# Side-chain changes in a minibinder against a RelE/ParE family toxin

The target was a type II toxin-antitoxin system RelE/ParE family toxin from Pseudomonadota.

Target sequence: MALQARVAARAANQVRKASEWWSVNRPSAANAIATDFGEAVSLLVEQPGIGAKYEGSRTVGVRRLFLSRVGYFIYYKAEDGFLHVLAFWHASRDHQPPL

Starting binder sequence: MKKLRKKERKKLRKLFKKIAEKSGYKDSETKAYVKGLLGEITGKPPPKEKLIGFFESGLEDPPDDTSEEVLELKRKIVKLVKSMQ

Computed backbone of the complex, before any changes:
Amino acid sequence: MALQARVAARAANQVRKASEWWSVNRPSAANAIATDFGEAVSLLVEQPGIGAKYEGSRTVGVRRLFLSRVGYFIYYKAEDGFLHVLAFWHASRDHQPPL
Amino acid sequence: MKKLRKKERKKLRKLFKKIAEKSGYKDSETKAYVKGLLGEITGKPPPKEKLIGFFESGLEDPPDDTSEEVLELKRKIVKLVKSMQ
């Protein structure tokens, strides 16, 4: 059974900002952020265990899934029938998302 | 999707390992990622269509600086998954 996706306001804003940056700076793949995020969430609601367990958060049960085209992680937690998307964060940043 | 055949699982594991090595994951994370994609954590593999979509999303309009090795690995994964039952 598929989980119901819930995207935190902070994560939604991070996806929007990443998408805006991408459309300006990588115009040959302008929709890459939205497309890859959508495909990843579609997979995660079916199989939330595919991301790696993330130990760097005070929040228990956080996992992160790498999106290789765009270089971002989706940080998420599956709980009570929901897939909670907590952050959308570029892998090369020198600090972790505030979770 | 049904249980993976032994031969298909071996091929997928090799490809998933290779693509995971080109990810932003730490070494300690890559094994869990590969197991997750093979359904070994939950006992149920991801639906075929979702795996295809996940790996295909980066093939149509890759950024100019995308590694050709990464693209080839994605193509191999998609081809293999499409050939499975």

All structures and binding outcomes here were computed, and none was measured by experiment.

## 1. Gly24 to Tyr

Changing binder Gly24 to Tyr gave a variant that ranked higher than the starting design. The loop glycine had only grazed the target, whereas tyrosine packed against target Phe66, Phe73 and Ala91. Covering this nonpolar patch with a ring probably outweighed the lost contact between binder Tyr25 and target Leu65. The variant became the reference, the running best against which each new change was made and judged.

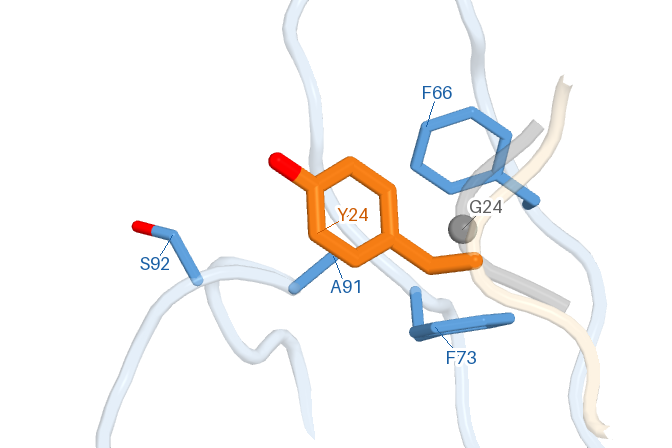
Gly24 to Tyr beside target Phe66, Phe73 and Ala91, with the old residue gray, the new one orange and target residues blue. Each close-up shows one of several predicted models, with close polar atoms joined by dashes; the text follows the consensus of the predictions, so the two can differ.

## 2. Ile41 to Glu

Ile41 to Glu was predicted to be tolerated, ranking about level with the reference. This binder loop position exchanged packing against target Gly49 for a salt bridge with target Arg63. The interactions may have been of similar worth, since a charged group pays to shed water when it pairs. Ile41 stayed.

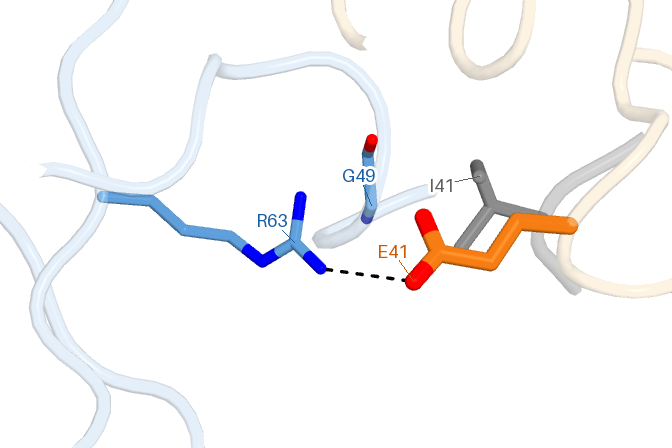
Ile41 to Glu, with target Gly49 and Arg63.

## 3. Gly36 to Val

With Gly36 changed to Val in the binder's second helix, predicted binding was much weaker. Glycine had lightly brushed target Gly49 and Ile50, and the variant had no reliable bound arrangement. The helix probably passed too close to that target loop to admit a branched side chain. Gly36 was kept.

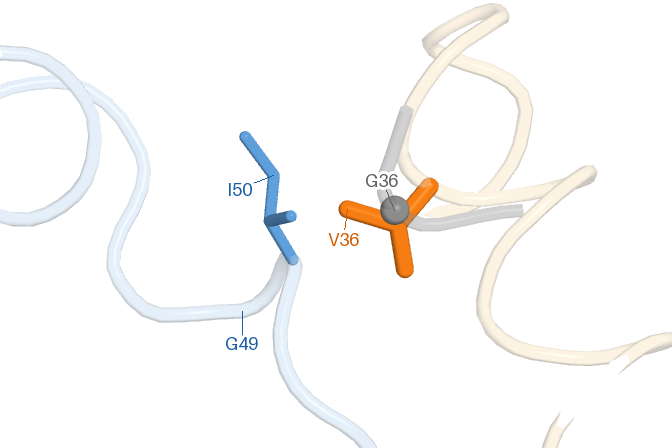
Gly36 to Val near target Gly49 and Ile50.

## 4. Pro46 to Asp

The Pro46 to Asp variant ranked far lower and was dropped. The binder's loop proline had rested against target Leu43 and Gln47, but with aspartate the complex became uncertain. Losing a rigid, nonpolar ring and bringing a charge near leucine could both have contributed.

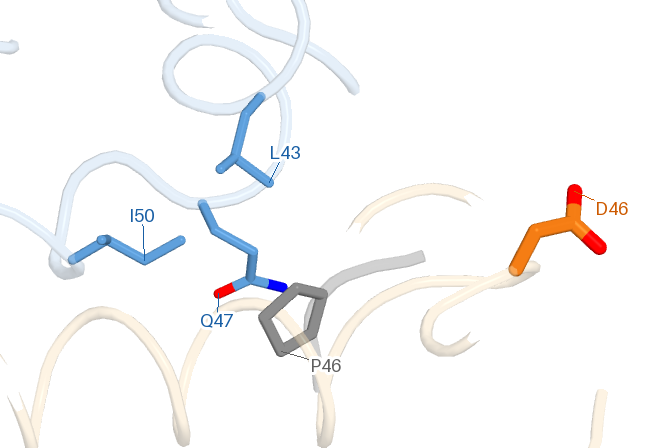
Pro46 to Asp, laid onto the reference pose, with target Leu43, Gln47 and Ile50.

## 5. Asp61 to Trp

Asp61 to Trp was predicted to be severely damaging. In the reference, this binder loop residue lay against target Ala29; the variant could not be placed with confidence. The indole may have been too bulky, or aspartate may have supported the loop's shape. Asp61 remained.

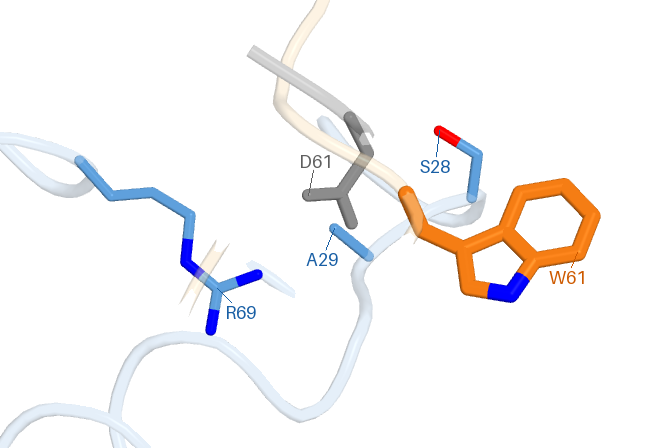
Asp61 to Trp beside target Ser28, Ala29 and Arg69.

## 6. Thr42 to Asn

Changing Thr42 to Asn made predicted binding far weaker, so threonine was retained. From a binder loop it had hydrogen-bonded to target Gln47, and no dependable complex emerged without it. Asparagine can also form hydrogen bonds, which suggests that threonine's particular reach and branched shape mattered beyond its polarity.

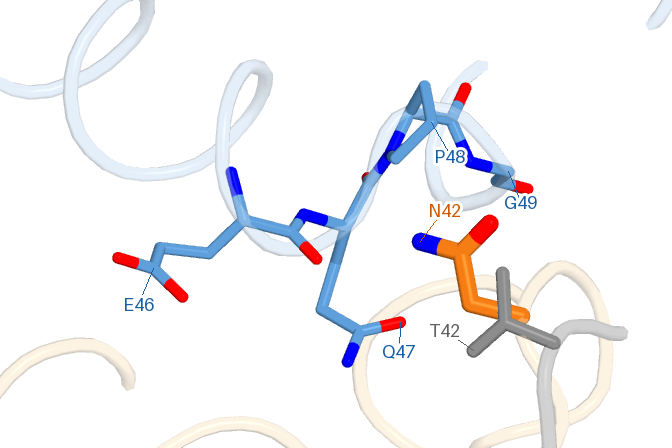
Thr42 to Asn, overlaid on the reference pose, with target Glu46, Gln47, Pro48 and Gly49.

## 7. Ile41 to Ser

Ile41 to Ser left predicted binding about the same and was not adopted. The small serine barely reached target Gly49, where isoleucine had packed. Together with the glutamate variant, this suggested that the binder depended little on a hydrophobic side chain here.

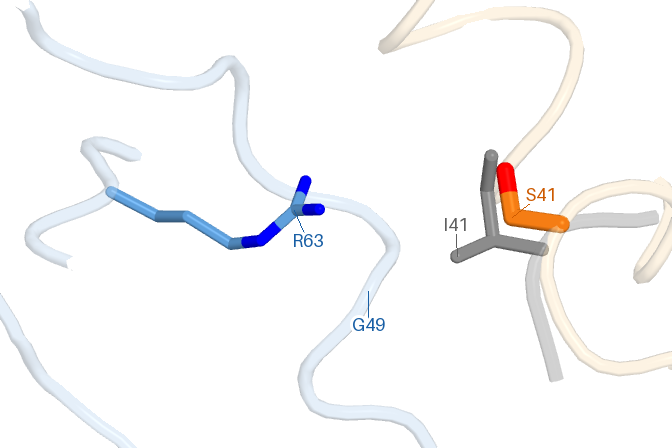
Ile41 to Ser, with target Gly49 and Arg63.

## 8. Pro45 to Lys

Pro45 to Lys ranked far below the reference and was discarded. Binder Pro45 had hydrogen-bonded to target Gln47 through its backbone, while the variant's placement was unresolved. Lysine offers the same carbonyl, so proline's likely role was to hold the loop in shape.

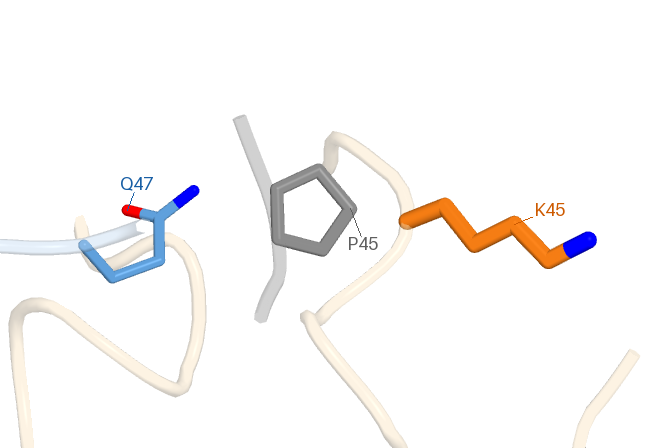
Pro45 to Lys, superimposed on the reference pose, beside target Gln47.

## 9. Glu29 to Ala

Glu29 to Ala, in the binder's second helix, was predicted to be advantageous. Alanine kept the packing against target Ala52 but gave up the salt bridge to target Arg64. Binder Tyr25 also lost contact with target Phe73, and hydrogen bonds from binder Pro45 to target Gln47 and binder Lys50 to target Ser42 disappeared. These losses did not explain the gain, though alanine's preference for helices may have helped. This variant became the reference.

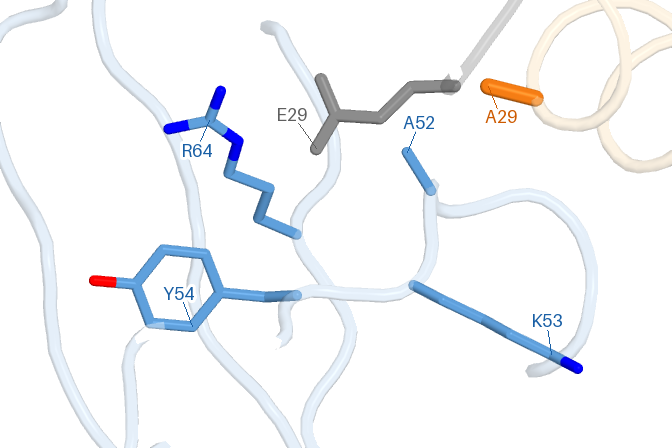
Glu29 to Ala among target Ala52, Lys53, Tyr54 and Arg64.

## 10. Tyr24 to His, Thr42 to Asp and Gly58 to Ala

Combining Tyr24 to His, Thr42 to Asp and Gly58 to Ala gave much weaker predicted binding. In the binder's loops, Tyr24 had covered target Phe66, Phe73 and Ala91, Thr42 had bonded to target Gln47, and Gly58 had skimmed target Asp36 and Arg69. The variant yielded no trustworthy complex, and this comparison could not assign the harm to any one change. None was kept.

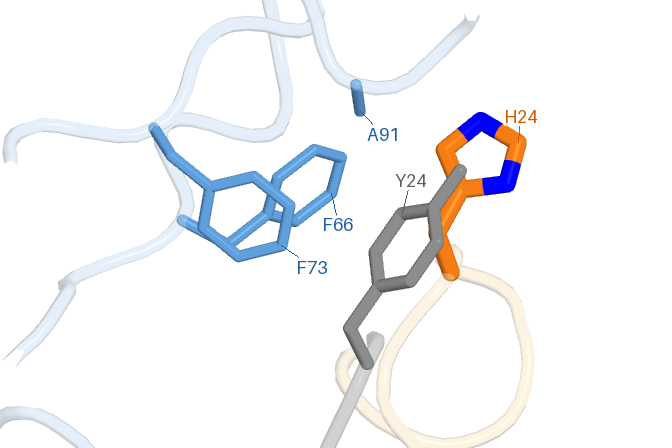
Tyr24 to His, with target Phe66, Phe73 and Ala91.

## 11. Pro47 to Arg

Pro47 to Arg was predicted to be highly damaging. The binder's proline had packed against target Glu46. Although arginine could in principle pair with that acid, the variant found no convincing fit. As at positions 45 and 46, loop rigidity seemed important, and the proline stayed.

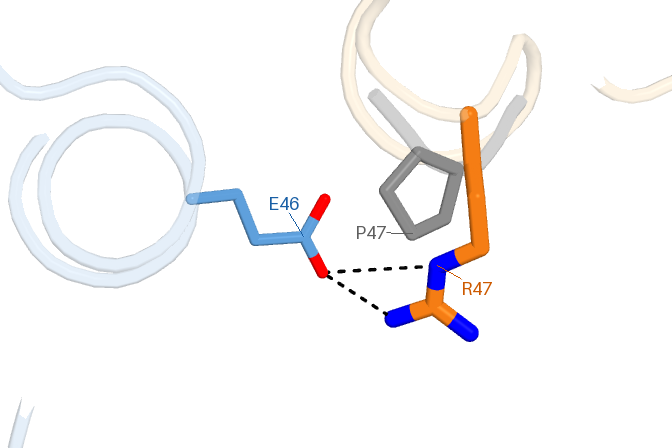
Pro47 to Arg beside target Glu46.

## 12. Tyr24 to Gly

Reverting Tyr24 to Gly sent the variant far lower in rank. It removed the ring lying against target Phe66, Phe73 and Ala91 and left the binding mode uncertain. The starting binder had managed with glycine, so the ring perhaps mattered more once the Glu29 salt bridge was gone. Tyr24 was retained.

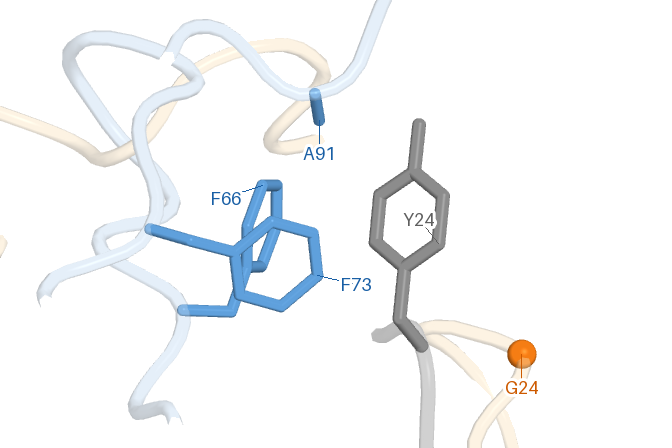
Tyr24 to Gly, laid onto the reference pose, with target Phe66, Phe73 and Ala91.

## 13. Gly58 to Ala

On its own, Gly58 to Ala weakened predicted binding sharply and was rejected. Glycine had made only glancing contact with target Asp36 and Arg69, yet an added methyl group left the binder without a reliable position. Its loop may need backbone angles that favor glycine. This change could have sufficed to sink variant 10, without clearing the other two.

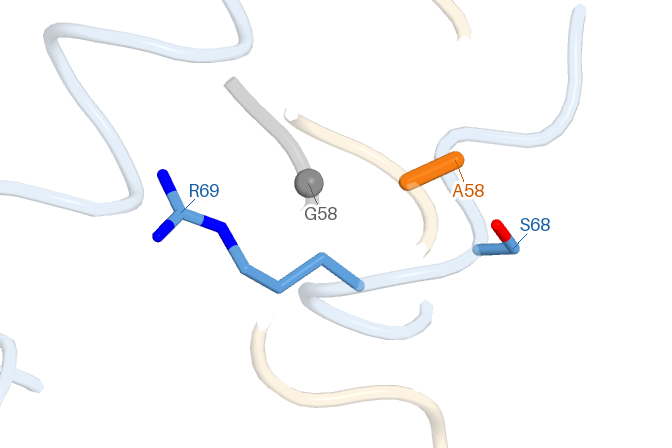
Gly58 to Ala near target Ser68 and Arg69.

## 14. Ala29 to Leu

The binder's Ala29 to Leu variant ranked much lower, leaving the reference unchanged. Alanine had sat against target Ala52; leucine's contacts could not be modelled confidently. Size alone was an unlikely cause, since glutamate had fitted here. A branched, nonpolar side chain may have suited the space beside target Arg64 poorly.

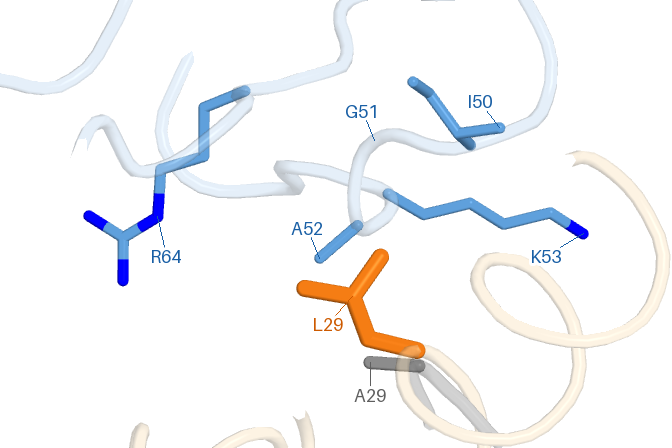
Ala29 to Leu, overlaid on the reference pose, with target Ala52, Lys53 and Arg64.

## 15. Lys26 to Thr, Ala29 to Glu and Ala32 to Ser

Together, Lys26 to Thr, Ala29 to Glu and Ala32 to Ser made predicted binding far stronger, and all were carried forward. Binder loop position 26 had no consistent target contact before or after. Glu29 restored the salt bridge to target Arg64 while still touching target Ala52. In the same helix, Ala32 had only skirted target Gly49, Ile50 and Arg63, whereas serine hydrogen-bonded to the backbone of target Lys53.

Packing also shifted: binder Tyr24, Tyr25 and Tyr33 gained contact with target Ser92, Phe73 and Ala52, respectively, while binder Tyr33, Pro46 and Phe54 lost target Ile50, Leu43 and Ala40. The serine bond plausibly helped, but no change was isolated, and glutamate had earlier ranked below alanine at position 29.

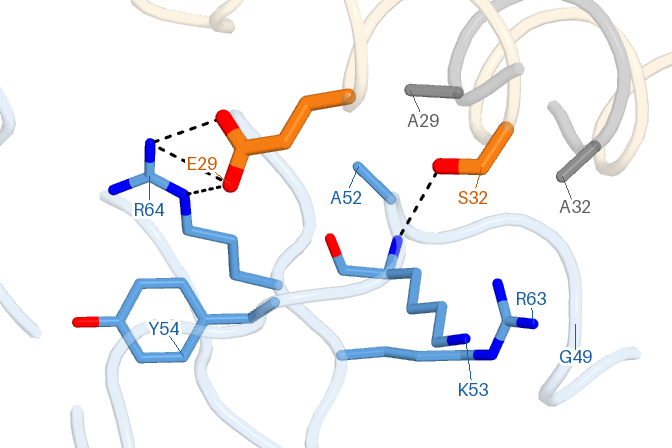
Ala29 to Glu and Ala32 to Ser, with target Ala52, Lys53, Arg63 and Arg64.

## 16. Lys50 to Gln

Lys50 to Gln, in the binder's third helix, ranked about the same as the reference. Lysine had formed a hydrogen bond to target Ser42 and a salt bridge to target Glu46. Glutamine kept the packing against target Leu43 and instead hydrogen-bonded to target Glu46 and Gln47. Meanwhile, binder Thr42 and Lys44 lost their bonds to target Gln47, and binder Tyr33 left target Leu65. Gains and losses apparently balanced, and Lys50 stayed.

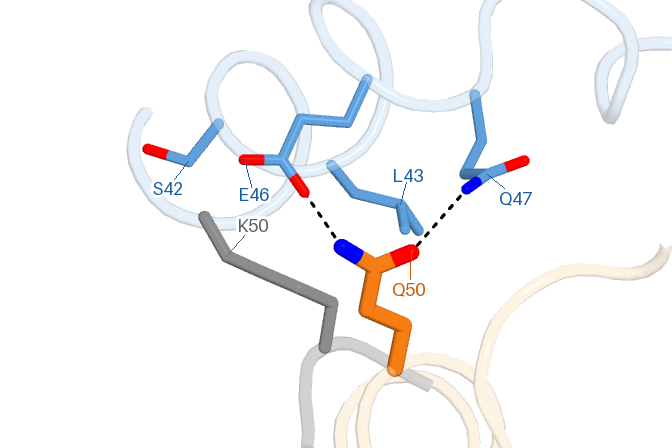
Lys50 to Gln among target Ser42, Leu43, Glu46 and Gln47.

## 17. Tyr33 to His

Tyr33 to His was predicted to be advantageous and entered the reference. From the binder's second helix, tyrosine had packed against target Ala52 and Leu65. Histidine lay against target Ile50 and Ala52 and hydrogen-bonded to the Ile50 backbone; binder Pro46 also gained contact with that isoleucine. The smaller ring probably suited this target loop by combining close packing with a well-placed polar nitrogen.

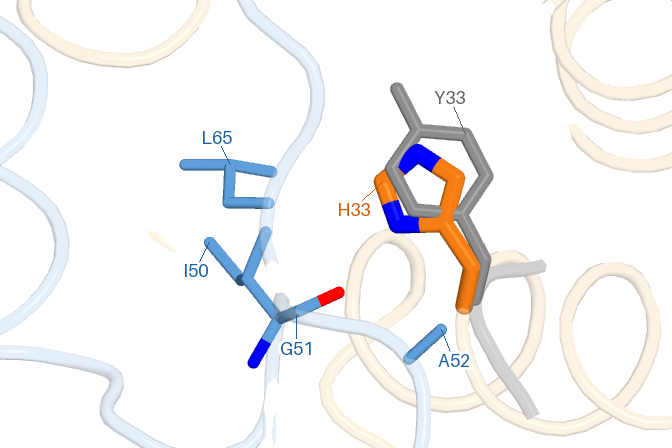
Tyr33 to His beside target Ile50, Gly51, Ala52 and Leu65.

## 18. Gly36 to Trp

Changing Gly36 to Trp produced much weaker predicted binding. Where the binder's glycine had just touched target Gly49 and Ile50, tryptophan allowed no credible complex. As with valine, crowding was the likely cause, and glycine was kept.

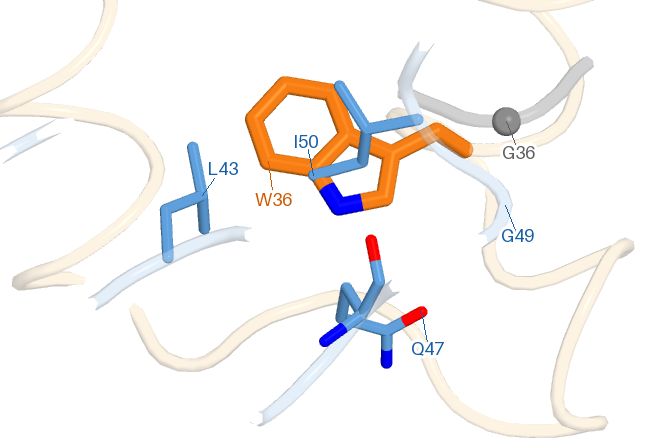
Gly36 to Trp, superimposed on the reference pose, with target Leu43, Gln47, Gly49 and Ile50.

## The final design and what the predictions favor

Variant 17 was the best overall, ranking far higher than the start with a confidently predicted interface. It carried Gly24 to Tyr, Lys26 to Thr, Ala32 to Ser and Tyr33 to His; position 29 had returned to glutamate.

Final binder sequence: MKKLRKKERKKLRKLFKKIAEKSYYTDSETKSHVKGLLGEITGKPPPKEKLIGFFESGLEDPPDDTSEEVLELKRKIVKLVKSMQ

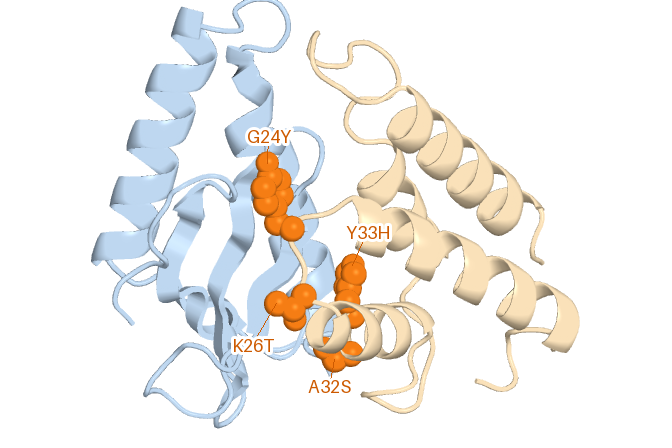
The final complex, with the target pale blue, the binder pale orange and side chains that differ from the start as orange spheres.

The predictions favor aromatic rings at binder positions 24 and 25, over target Phe66 and Phe73. Along the second helix, they favor compact polar residues that reach the target's backbone: His33 and, less certainly, Ser32. Position 29 accepted alanine or glutamate, but not leucine.

Around target Glu46 and Gln47, they favor keeping binder Thr42 and the prolines at 45 to 47. Binder position 50 accepted lysine or glutamine, both long and polar, and position 41 was permissive. Binder Leu37, Phe54 and Pro63 supplied further packing, and Ser57 and Lys74 hydrogen bonds, though none was varied.

The modelled outcomes argue against enlarging binder Gly36 or Gly58, putting tryptophan at 61 or removing the ring at 24. They favor covering the target's nonpolar patch and pairing with its exposed backbone while preserving the glycines and prolines that appear to shape the fit.